# A nanobody against a DUF4939 domain: a design review

## The starting design and how it sits

The target is a DUF4939 domain-containing protein from Cyprinoidei, and the binder is a nanobody, a single antibody domain that grips mainly through three loops, CDR1 to CDR3. All structures and all effects described here were computed; nothing was tested at the bench. Residues are numbered sequentially along each chain as shown.

Target sequence: MARPASFSGEAALCSGFLLQCSLYLEMQPHLFVTDRAKVSFIISLLSGRALQWAEALWTAQSPQIHSLEGFVKHFREVFGQSTTE

Starting binder sequence: QVKLQQSGGGLVQPGGSLRLSCAASESLSGFYIMGWYRQAPGNQRELVATIFSRGRIYYADSVKGRFTISRDNAKNTVYLQMNNLEPGDTAVYYCNLNWVYRSGYAAEYWGQGTQVTVSS

A model of the two together, with the target as the first chain:
């Protein structure tokens, strides 16, 4: 299965990026044992502003980095378009 | 399977220094996040310092200016230099690796833990 394309923070691409990540992770559950590993995978696909944001979130001990669901929700709030969510 | 071997803990007086080491059993490449966490009895494990494969470094506020995280890529080792130690730094310290392999696999590894005790 092909890896999702990288994401740098463009709001119009946010929902598509997260869907690709979600499908990739769910189709291969044996490759991702913990939610922290899943979040790390998503962060590995980030660049620019999105990467800087995710690094800050990780180091702030935000509860969202311990839960894939929490991370994705917060990600959408920061980078997504609220009317398209 | 990566193994993280820790060393360098011990007993030290307040104001003293220790250097913790965490050696990975494989050469790290690609995207990874390494960090030091600590856990005192009865408390949750807390992040102390993080180094990202792209070089960005973070410290918890409680250790900023006293602790320094660094890495030696030739030895596949991450270090935590701990200066001006306080009794509140007493804990078991764990190194952590989150590694995203080029194959698309991602995994999280923990070291075995090392005790740091700061006591007069």
């Amino acid at each position: 299965m092909a890896r999702p394309a990288s994401f740098s923070g463009e709001a119009a691409l946010c929902s598509g990026f997260l869907l690709q990540c979600s499908l990739y992770l769910e189709m291969q559950p044996h490759l991702f044992v913990t939610d922290r590993a899943k979040v790390s995978f998503i962060i590995s696909l980030l660049s620019g502003r999105a990467l800087q944001w995710a690094e800050a979130l990780w180091t702030a001990q935000s509860p969202q980095i311990h839960s894939l669901e929490g991370f994705v929700k917060h990600f959408r709030e920061v980078f997504g378009q609220s009317t398209t969510e | 399977q990566v193994k993280l071997q820790q060393s360098g803990g011990g007993l030290v007086q307040p104001g003293g220094s220790l250097r913790l080491s965490c050696a990975a059993s494989e050469s790290l490449s690609g995207f990874y996040i390494m960090g030091w966490y600590r856990q005192a009895p009865g408390n949750q494990r807390e992040l102390v310092a993080t180094i990202f494969s792209r070089g960005r470094i973070y410290y918890a506020d409680s250790v900023k200016g006293r602790f320094t995280i660094s890495r030696d890529n030739a030895k596949n080792t991450v270090y935590l230099q701990m200066n001006n130690l306080e009794p509140g730094d007493t804990a078991v310290y764990y190194c952590n690796l989150n590694w995203v392999y080029r194959s698309g696999y991602a995994a999280e590894y923990w070291g075995q833990g090392t005790q740091v005790t700061v006591s007069s």

The nanobody was modelled against a largely helical surface of the target. In CDR1, binder Phe31 packed on target Ile43 and Ser44, and Ile33 on Trp58. In CDR2, Phe52 lay against target Glu55, Trp58 and Thr59, while Arg56 formed a salt bridge with Glu55. CDR3 supplied the most contacts. Asn96 hydrogen-bonded to target Arg36 and Asn98 to Ser40, Val100 packed on Ser40, Phe41 and Ser44, and Tyr105 packed on Leu31. Ala106 paired backbone to backbone with Leu31, and Glu108 formed a salt bridge with Arg36. The surface therefore offers greasy patches, one exposed positive charge at Arg36 and one negative charge at Glu55.

Each step below was built on the running best, which at first was this starting design.

## Step 1: glutamate 108 to aspartate

Glu108, late in CDR3, packed on target Arg36 and held it in a salt bridge. The replacement kept the negative charge on a side chain one carbon shorter.

It was disfavored by the calculation, and the starting design remained the running best. Asp108 still packed on Arg36 and kept the salt bridge, but neighboring Ala106 lost its backbone hydrogen bond with target Leu31. The shorter side chain may have cost the loop some of its fit, since the charge itself was unchanged.

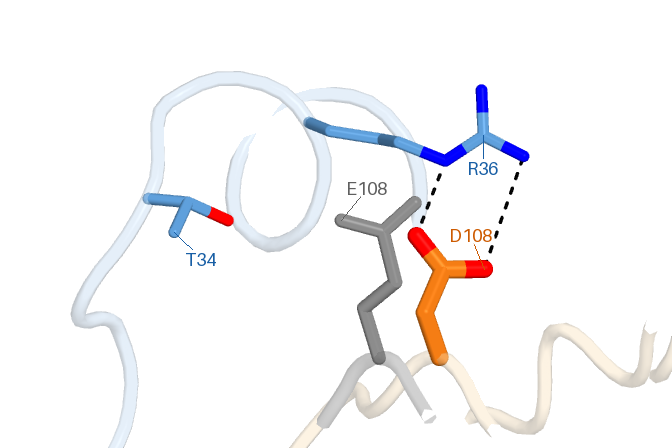
Glutamate 108 to aspartate near target Thr34 and Arg36, with the old side chain in gray, the new one in orange and the target's residues in blue. These views use one predicted model apiece and draw its polar contacts as dashes; some don't hold up in repeat predictions, and the text doesn't count them.

## Step 2: leucine 28 to isoleucine

Leu28 lies in CDR1 and had no steady contact with the target. The replacement exchanged one greasy side chain for another of the same size but different branching.

The calculation favored it, and isoleucine 28 was carried forward. Ile28 did not touch the target either. The one new contact was in CDR2, where the Arg56 side chain hydrogen-bonded to the backbone of target Gln52. How a change at position 28 would lead to that is not evident from the contacts.

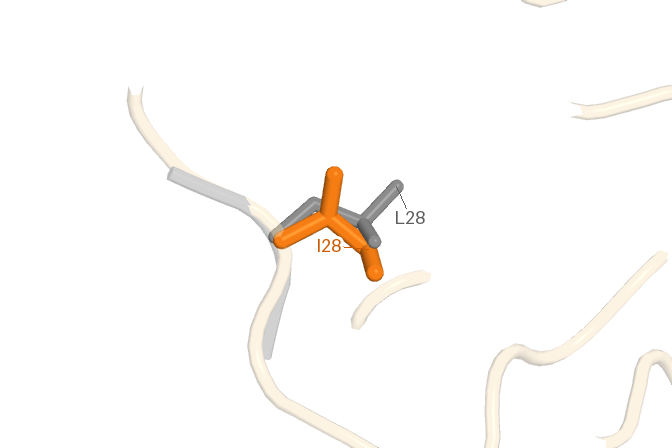
Leucine 28 to isoleucine, with no target residue close enough to be drawn.

## Step 3: tyrosine 58 to histidine, tyrosine 105 to tryptophan

In the running best, Tyr58 in CDR2 packed on target Thr59, and Tyr105 in CDR3 packed on Leu31. Both replacements kept a ring at their position.

Together they were expected to enhance affinity, and both were carried forward. His58 still packed on Thr59 and Trp105 on Leu31. Tryptophan's larger aromatic surface may suit greasy Leu31 better, but the pair was not separated, so neither change can claim the gain.

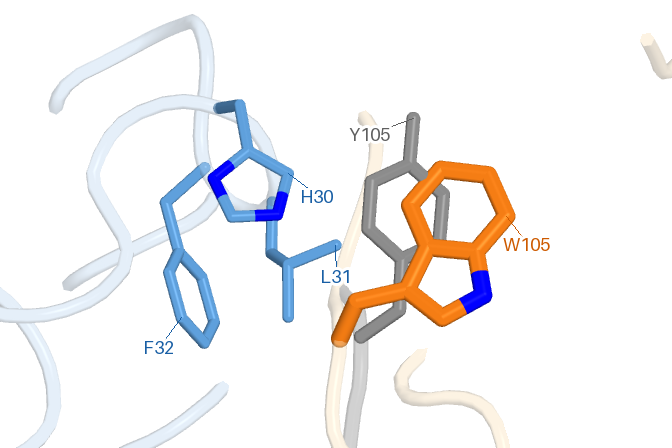
Tyrosine 105 to tryptophan beside target His30, Leu31 and Phe32.

## Step 4: arginine 54 to serine, histidine 58 to leucine, tyrosine 101 to phenylalanine

The Arg54 side chain hydrogen-bonded to the backbone of target Ser44 and Leu46 and packed on Leu51. His58 packed on Thr59, and Tyr101 made a backbone hydrogen bond to Arg3.

The calculation placed this variant level with the running best, which was left unchanged. Ser54 now hydrogen-bonded to Glu55, Leu58 packed on Glu55 and Thr59, and Thr50 gained a hydrogen bond to Thr59. Against that, Phe101 kept only a marginal contact with Arg3, and Phe52 no longer packed on Thr59. Gains and losses plausibly canceled out.

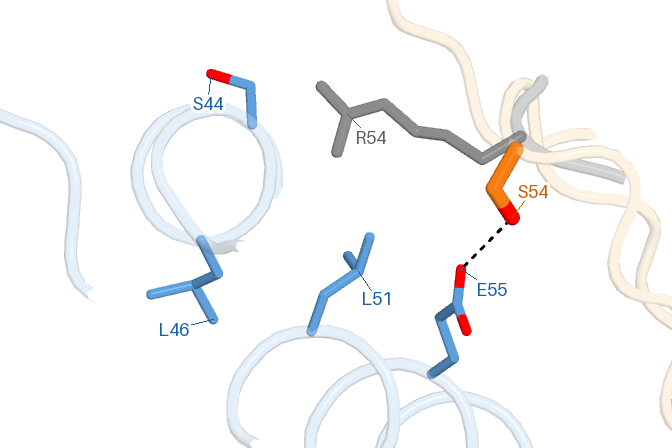
Arginine 54 to serine near target Ser44, Leu46, Leu51 and Glu55.

## Step 5: phenylalanine 31 to tryptophan, phenylalanine 52 to tyrosine, serine 103 to asparagine

Phe31 packed on target Ile43 and Ser44, and Phe52 on Glu55, Trp58 and Thr59. Ser103 made only slight contact with Arg3.

The trio was strongly disfavored by the calculation and was dropped. The model no longer placed the binder reliably, so no new contacts can be read. Tryptophan is bulkier than phenylalanine and may not fit the space at position 31, but the three changes were never pulled apart.

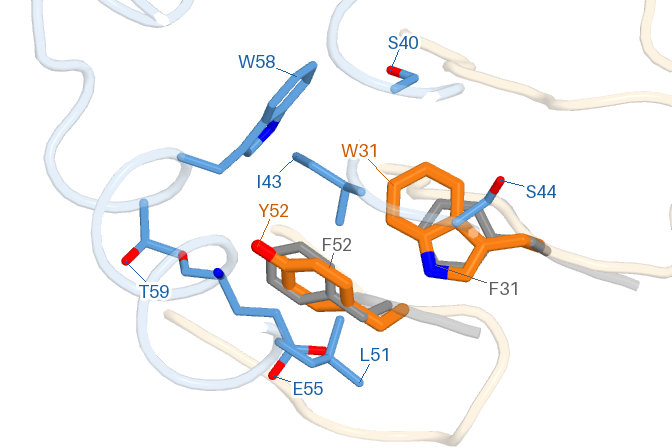
Phenylalanine 31 to tryptophan and phenylalanine 52 to tyrosine, laid onto the earlier design's pose, near target Ile43, Ser44, Glu55, Trp58 and Thr59.

## Step 6: asparagine 96 to tyrosine, glutamate 108 to serine

Both residues worked on target Arg36: Asn96 through a hydrogen bond, Glu108 through packing and a salt bridge.

This pair was expected to reduce affinity severely, and the running best stood. The predicted placement was too uncertain to interpret. Serine has no charge with which to answer Arg36, a likely contributor, though tyrosine 96 may share the blame.

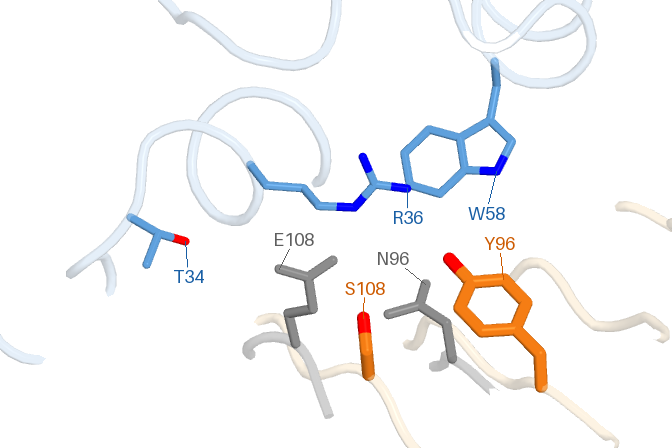
Asparagine 96 to tyrosine and glutamate 108 to serine around target Thr34, Arg36 and Trp58.

## Step 7: arginine 56 to glycine, histidine 58 to tyrosine

Arg56 packed on target Glu55 and Ala56, formed a salt bridge with Glu55, and hydrogen-bonded through its side chain to the backbone of Gln52. His58 packed on Thr59.

The calculation disfavored the pair, and neither change was kept. Tyr58 hydrogen-bonded to Glu55 and packed on Glu55 and Thr59, while Gly56 was left with only a fleeting contact with Glu55. The added tyrosine contacts probably did not make up for the missing positive charge.

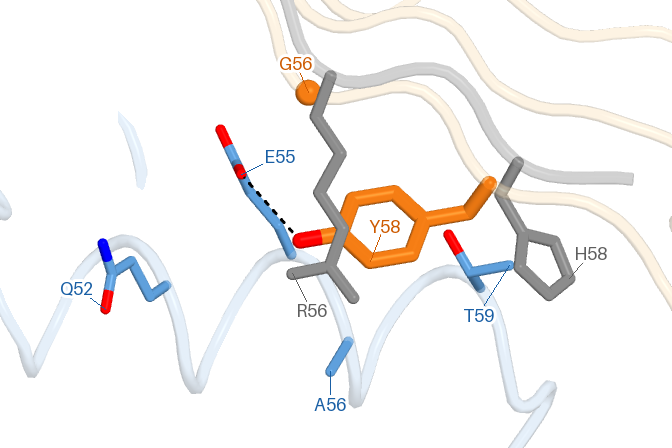
Arginine 56 to glycine and histidine 58 to tyrosine near target Gln52, Glu55, Ala56 and Thr59.

## Step 8: phenylalanine 52 to glutamine, arginine 102 to tyrosine, alanine 106 to asparagine

Phe52 packed on target Glu55, Trp58 and Thr59. Arg102 made a backbone hydrogen bond to Arg3. Ala106 shared a backbone pair with Leu31 and packed on Phe32 and Ala37.

The calculation strongly disfavored the set, and the running best was retained. No dependable arrangement emerged from the model. Polar glutamine is a poor stand-in for an aromatic ring beside Trp58, which may be part of the cause, but the other two changes remain equally open to suspicion.

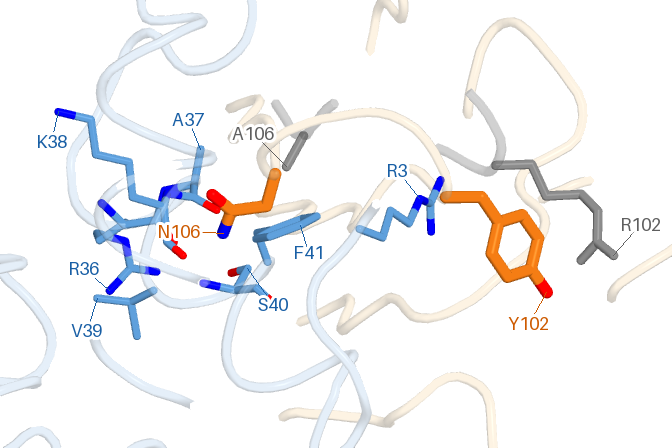
Arginine 102 to tyrosine and alanine 106 to asparagine, laid onto the earlier design's pose, near target Arg3, Arg36, Ala37 and Phe41.

## Step 9: asparagine 98 to isoleucine, glycine 104 to isoleucine, alanine 107 to valine

Asn98 hydrogen-bonded to target Ser40 and packed on Ser40 and Trp58. Gly104 made a backbone hydrogen bond to Tyr24, and Ala107 lay loosely near Ala37.

A large loss of affinity was predicted, and nothing was carried forward. Ile98 packed on Arg36 and Trp58, Ile104 had only weak contacts around Tyr24, Leu31 and Phe32, and Val107 had none that lasted. Ser103 picked up packing on Arg3 and a backbone bond to Tyr24, while Tyr101 lost its backbone bond to Arg3. An isoleucine side chain cannot hydrogen-bond to Ser40, which may explain some of the loss.

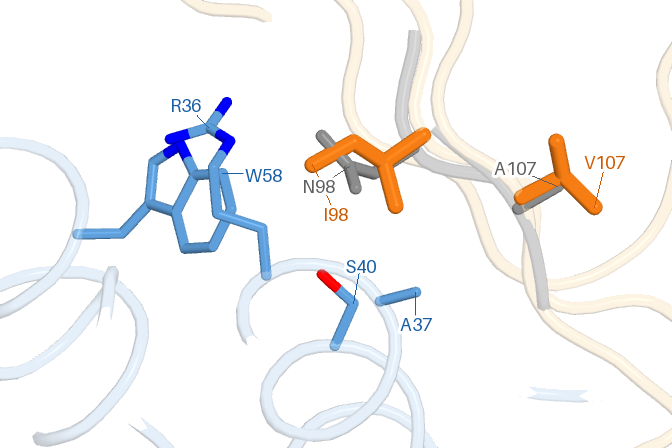
Asparagine 98 to isoleucine and alanine 107 to valine near target Arg36, Ala37, Ser40 and Trp58.

## Step 10: asparagine 96 to lysine, valine 100 to isoleucine, serine 103 to aspartate

Asn96 hydrogen-bonded to target Arg36, Val100 packed on Ser40, Phe41 and Ser44, and Ser103 skimmed Arg3.

The calculation came out strongly against the combination, and the running best held. Its contacts could not be assigned with confidence. Lysine 96 would bring a positive charge towards the positive Arg36, a plausible source of repulsion, but the other two changes cannot be cleared.

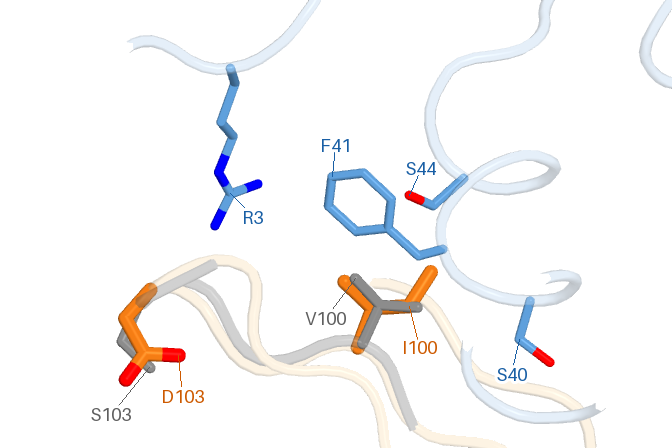
Valine 100 to isoleucine and serine 103 to aspartate, laid onto the earlier design's pose, near target Arg3, Ser40, Phe41 and Ser44.

## Step 11: valine 100 to serine, tryptophan 105 to phenylalanine, alanine 107 to tyrosine

Val100 packed on target Ser40, Phe41 and Ser44, Trp105 packed on Leu31, and Ala107 was marginal at Ala37.

This set too was strongly disfavored by the calculation and set aside. Phe105 and Tyr107 both packed on Leu31, and Ala106 gained contact with Phe41. Ser100, however, only grazed Phe41 and Ser44, and Asn98 lost its hydrogen bond to Ser40. Serine is smaller and more polar than valine, so weaker greasy contact at position 100 is a likely factor.

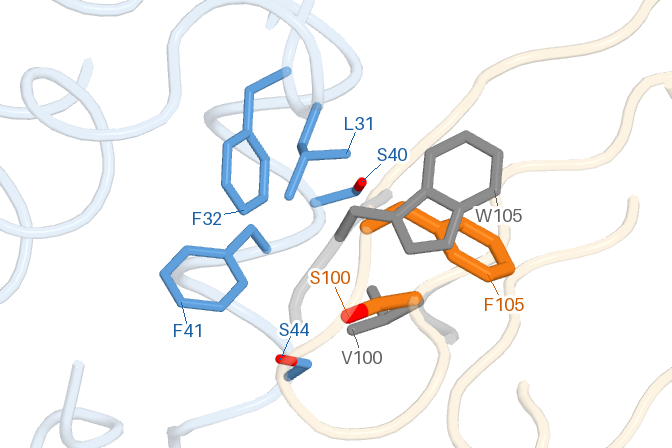
Valine 100 to serine and tryptophan 105 to phenylalanine near target Leu31, Ser40, Phe41 and Ser44.

## Step 12: glycine 104 to serine

Gly104, in CDR3, made a backbone hydrogen bond to target Tyr24. This replacement was tried alone.

It was expected to reduce affinity greatly, and glycine stayed. Ser104 had only faint contacts with Tyr24, Gln28, Leu31 and Phe32. The backbone bond to Tyr24 passed to Ser103, and Tyr101 lost its own to Arg3. Even a small side chain seems to be more than this tight spot allows.

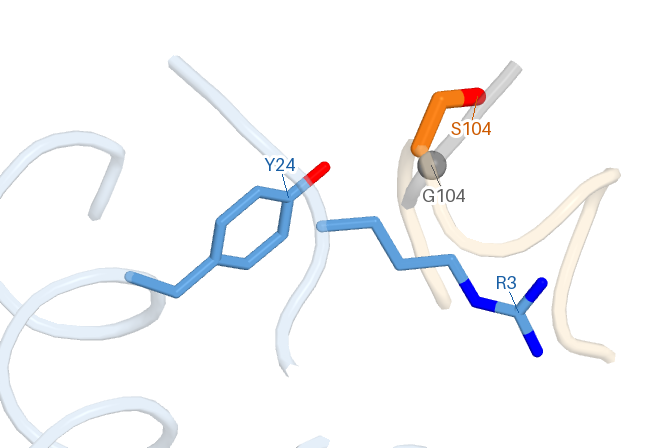
Glycine 104 to serine near target Arg3 and Tyr24.

## Step 13: arginine 54 to serine, histidine 58 to leucine, glutamate 108 to aspartate

Arg54 hydrogen-bonded to the backbone of target Ser44 and Leu46 and packed on Leu51, His58 packed on Thr59, and Glu108 held Arg36 in a salt bridge. The first two replacements had appeared in step 4, the third in step 1.

The calculation favored the trio, and all three entered the running best. Ser54 hydrogen-bonded to Glu55, Leu58 packed on Glu55 and Thr59, and Asp108 kept the salt bridge. Thr50 gained a hydrogen bond to Thr59, Leu47 exchanged Gln61 for Trp58, and Trp110 packed on Arg36, while Phe52 lost Thr59. Aspartate had been disfavored alone, so its effect appears to depend on its surroundings.

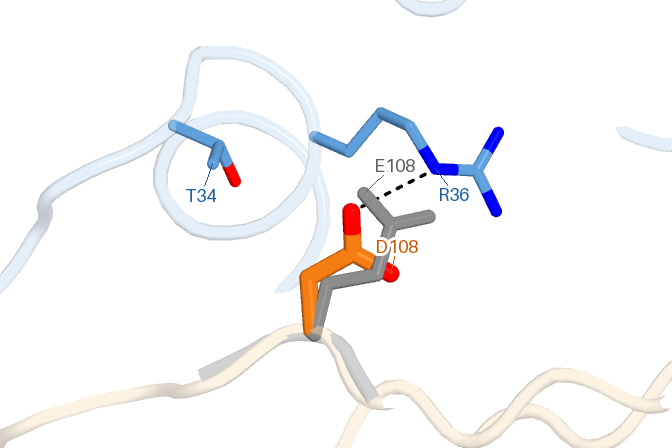
Glutamate 108 to aspartate near target Thr34 and Arg36.

## Step 14: phenylalanine 31 to methionine, asparagine 96 to threonine, aspartate 108 to isoleucine

Phe31 packed on target Ile43 and Ser44, Asn96 hydrogen-bonded to Arg36, and Asp108 formed a salt bridge with Arg36.

The calculation strongly disfavored the trio, and the running best was unchanged. The binder's position became too doubtful to list contacts. Isoleucine 108 gives up the negative charge facing Arg36, a probable but unisolated cause.

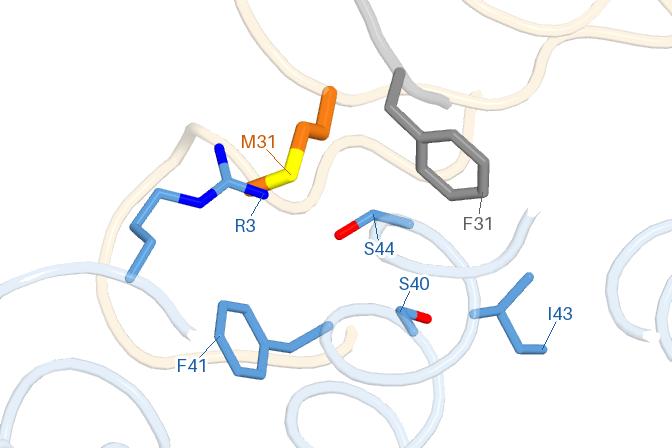
Phenylalanine 31 to methionine near target Ser40, Phe41, Ile43 and Ser44.

## Step 15: phenylalanine 31 to leucine, asparagine 98 to histidine, glycine 104 to isoleucine

Phe31 packed on target Ile43 and Ser44, Asn98 hydrogen-bonded to Ser40 and packed on it and Trp58, and Gly104 made its backbone bond to Tyr24.

Affinity was expected to fall sharply, and none of the three was kept. Again the modelled pose could not be trusted in detail. Bulk at position 104 is a reasonable suspect given step 12, though not a proven one.

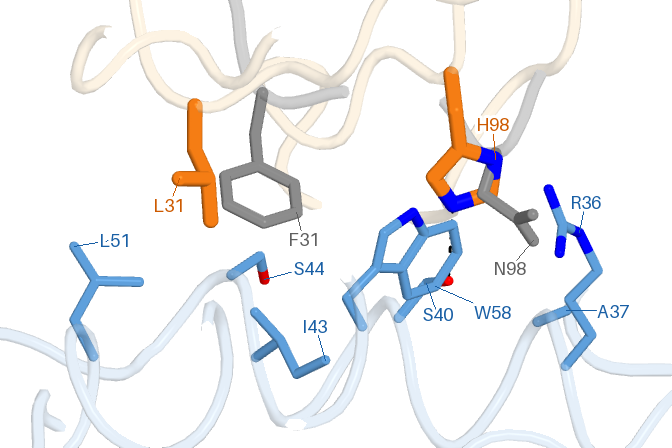
Phenylalanine 31 to leucine and asparagine 98 to histidine near target Ser40, Ile43, Ser44 and Trp58.

## Step 16: arginine 56 to glutamine, glycine 104 to tyrosine, alanine 106 to isoleucine

Arg56 held target Glu55 in a salt bridge and hydrogen-bonded to the backbone of Gln52. Gly104 bonded through its backbone to Tyr24, and Ala106 paired with Leu31 and packed on Phe32 and Ala37.

The set was strongly disfavored by the calculation and dropped. Gln56 still packed on Glu55 but without the salt bridge, Tyr104 packed on Tyr24, and Ile106 packed on Phe32, Ala37 and Phe41. The backbone bonds at 104 and 106 were gone, and Val100 lost Ser40 and Phe41. The added bulk in CDR3 probably disturbed the loop's seating.

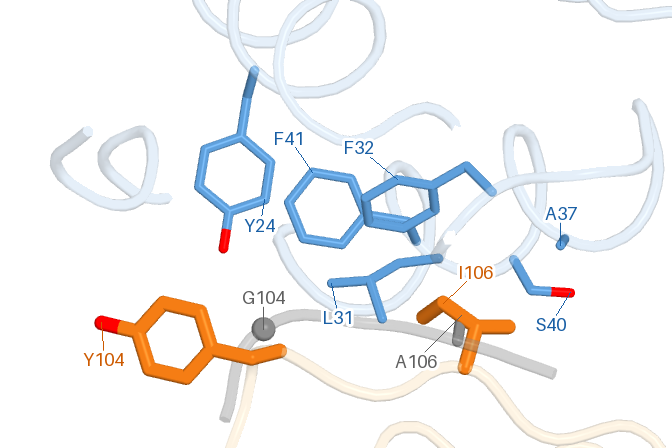
Glycine 104 to tyrosine and alanine 106 to isoleucine near target Tyr24, Leu31, Phe32, Ala37 and Phe41.

## Step 17: serine 54 to threonine, tyrosine 59 to arginine, aspartate 108 to glutamate

Ser54 hydrogen-bonded to target Glu55, the binder's Tyr59 brushed the target's Thr59, and Asp108 formed the salt bridge with Arg36.

The calculation disfavored the set, and the running best stood. Thr54 kept its hydrogen bond, Arg59 its slight contact and Glu108 its salt bridge. Only Trp110's packing on Arg36 disappeared, which hardly accounts for the result by itself.

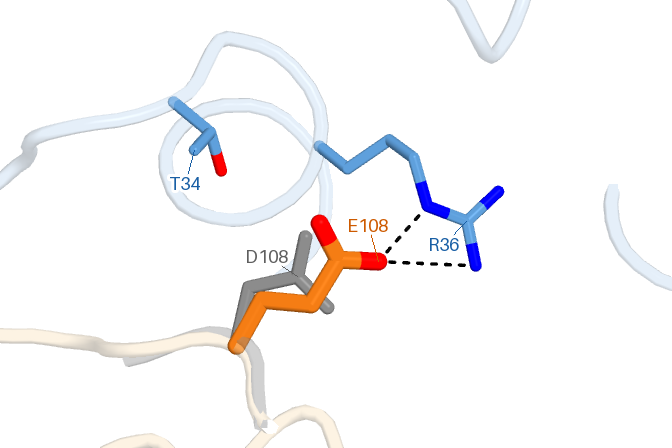
Aspartate 108 to glutamate near target Thr34 and Arg36.

## Step 18: phenylalanine 31 to serine

Phe31 packed on target Ile43 and Ser44. This was a single replacement.

It was strongly disfavored by the calculation, and phenylalanine stayed. Ser31 packed on Ser44 alone. Leu47 gained Gln61, and Trp110 lost Arg36. The small polar side chain most likely gave up the greasy contact with Ile43.

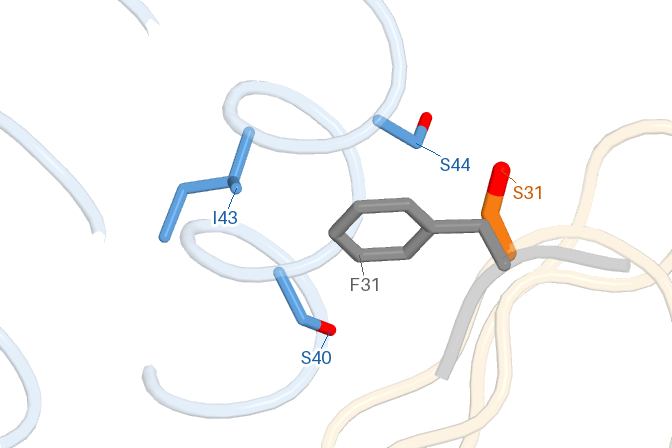
Phenylalanine 31 to serine near target Ser40, Ile43 and Ser44.

## The best design

The overall best was the design reached at step 13. It differs from the start by isoleucine 28, serine 54, leucine 58, tryptophan 105 and aspartate 108. The calculation strongly favored it over the starting design, with a confidently predicted interface.

Final binder sequence: QVKLQQSGGGLVQPGGSLRLSCAASESISGFYIMGWYRQAPGNQRELVATIFSSGRILYADSVKGRFTISRDNAKNTVYLQMNNLEPGDTAVYYCNLNWVYRSGWAADYWGQGTQVTVSS

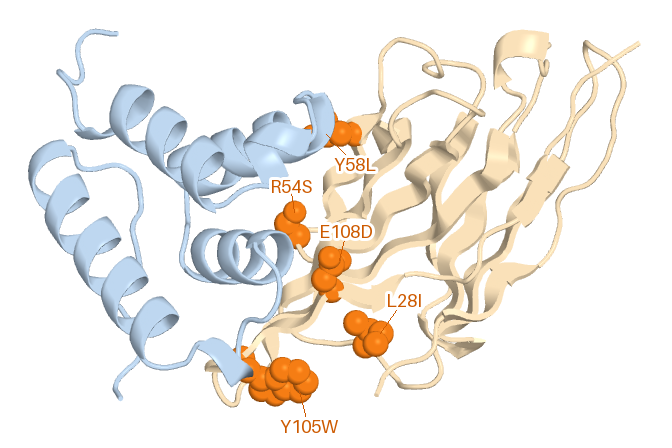
The whole final complex, with the target in pale blue, the binder in pale orange and the side chains that differ from the start as orange spheres.

## What this target wants from a binder

The clearest lessons come from single replacements. The predictions favor phenylalanine at position 31, against target Ile43 and Ser44: serine alone was costly, and tryptophan, methionine and leucine appeared only in losing groups. They also favor glycine at 104, where serine alone was costly and isoleucine and tyrosine fared no better in company.

Target Arg36 calls for a negative charge at position 108. Serine and isoleucine there belonged to strongly disfavored sets, while the choice between aspartate and glutamate depended on the rest of the design. Target Glu55 is matched by arginine 56; both sets that removed this positive charge lost ground.

Other positions carry more doubt, because their replacements were tested only in groups. The predictions favor keeping asparagine at 96 and 98 for hydrogen bonds to Arg36 and Ser40, valine at 100 against Phe41, an aromatic phenylalanine at 52 against Trp58, and small alanine at 106 beside Leu31. Tryptophan at 105, and serine 54 with leucine 58, came in with favored combinations, so their separate worth is unknown.

What to avoid, on this evidence, is bulk at 104, loss of the greasy ring at 31, and uncharged side chains opposite Arg36 or Glu55.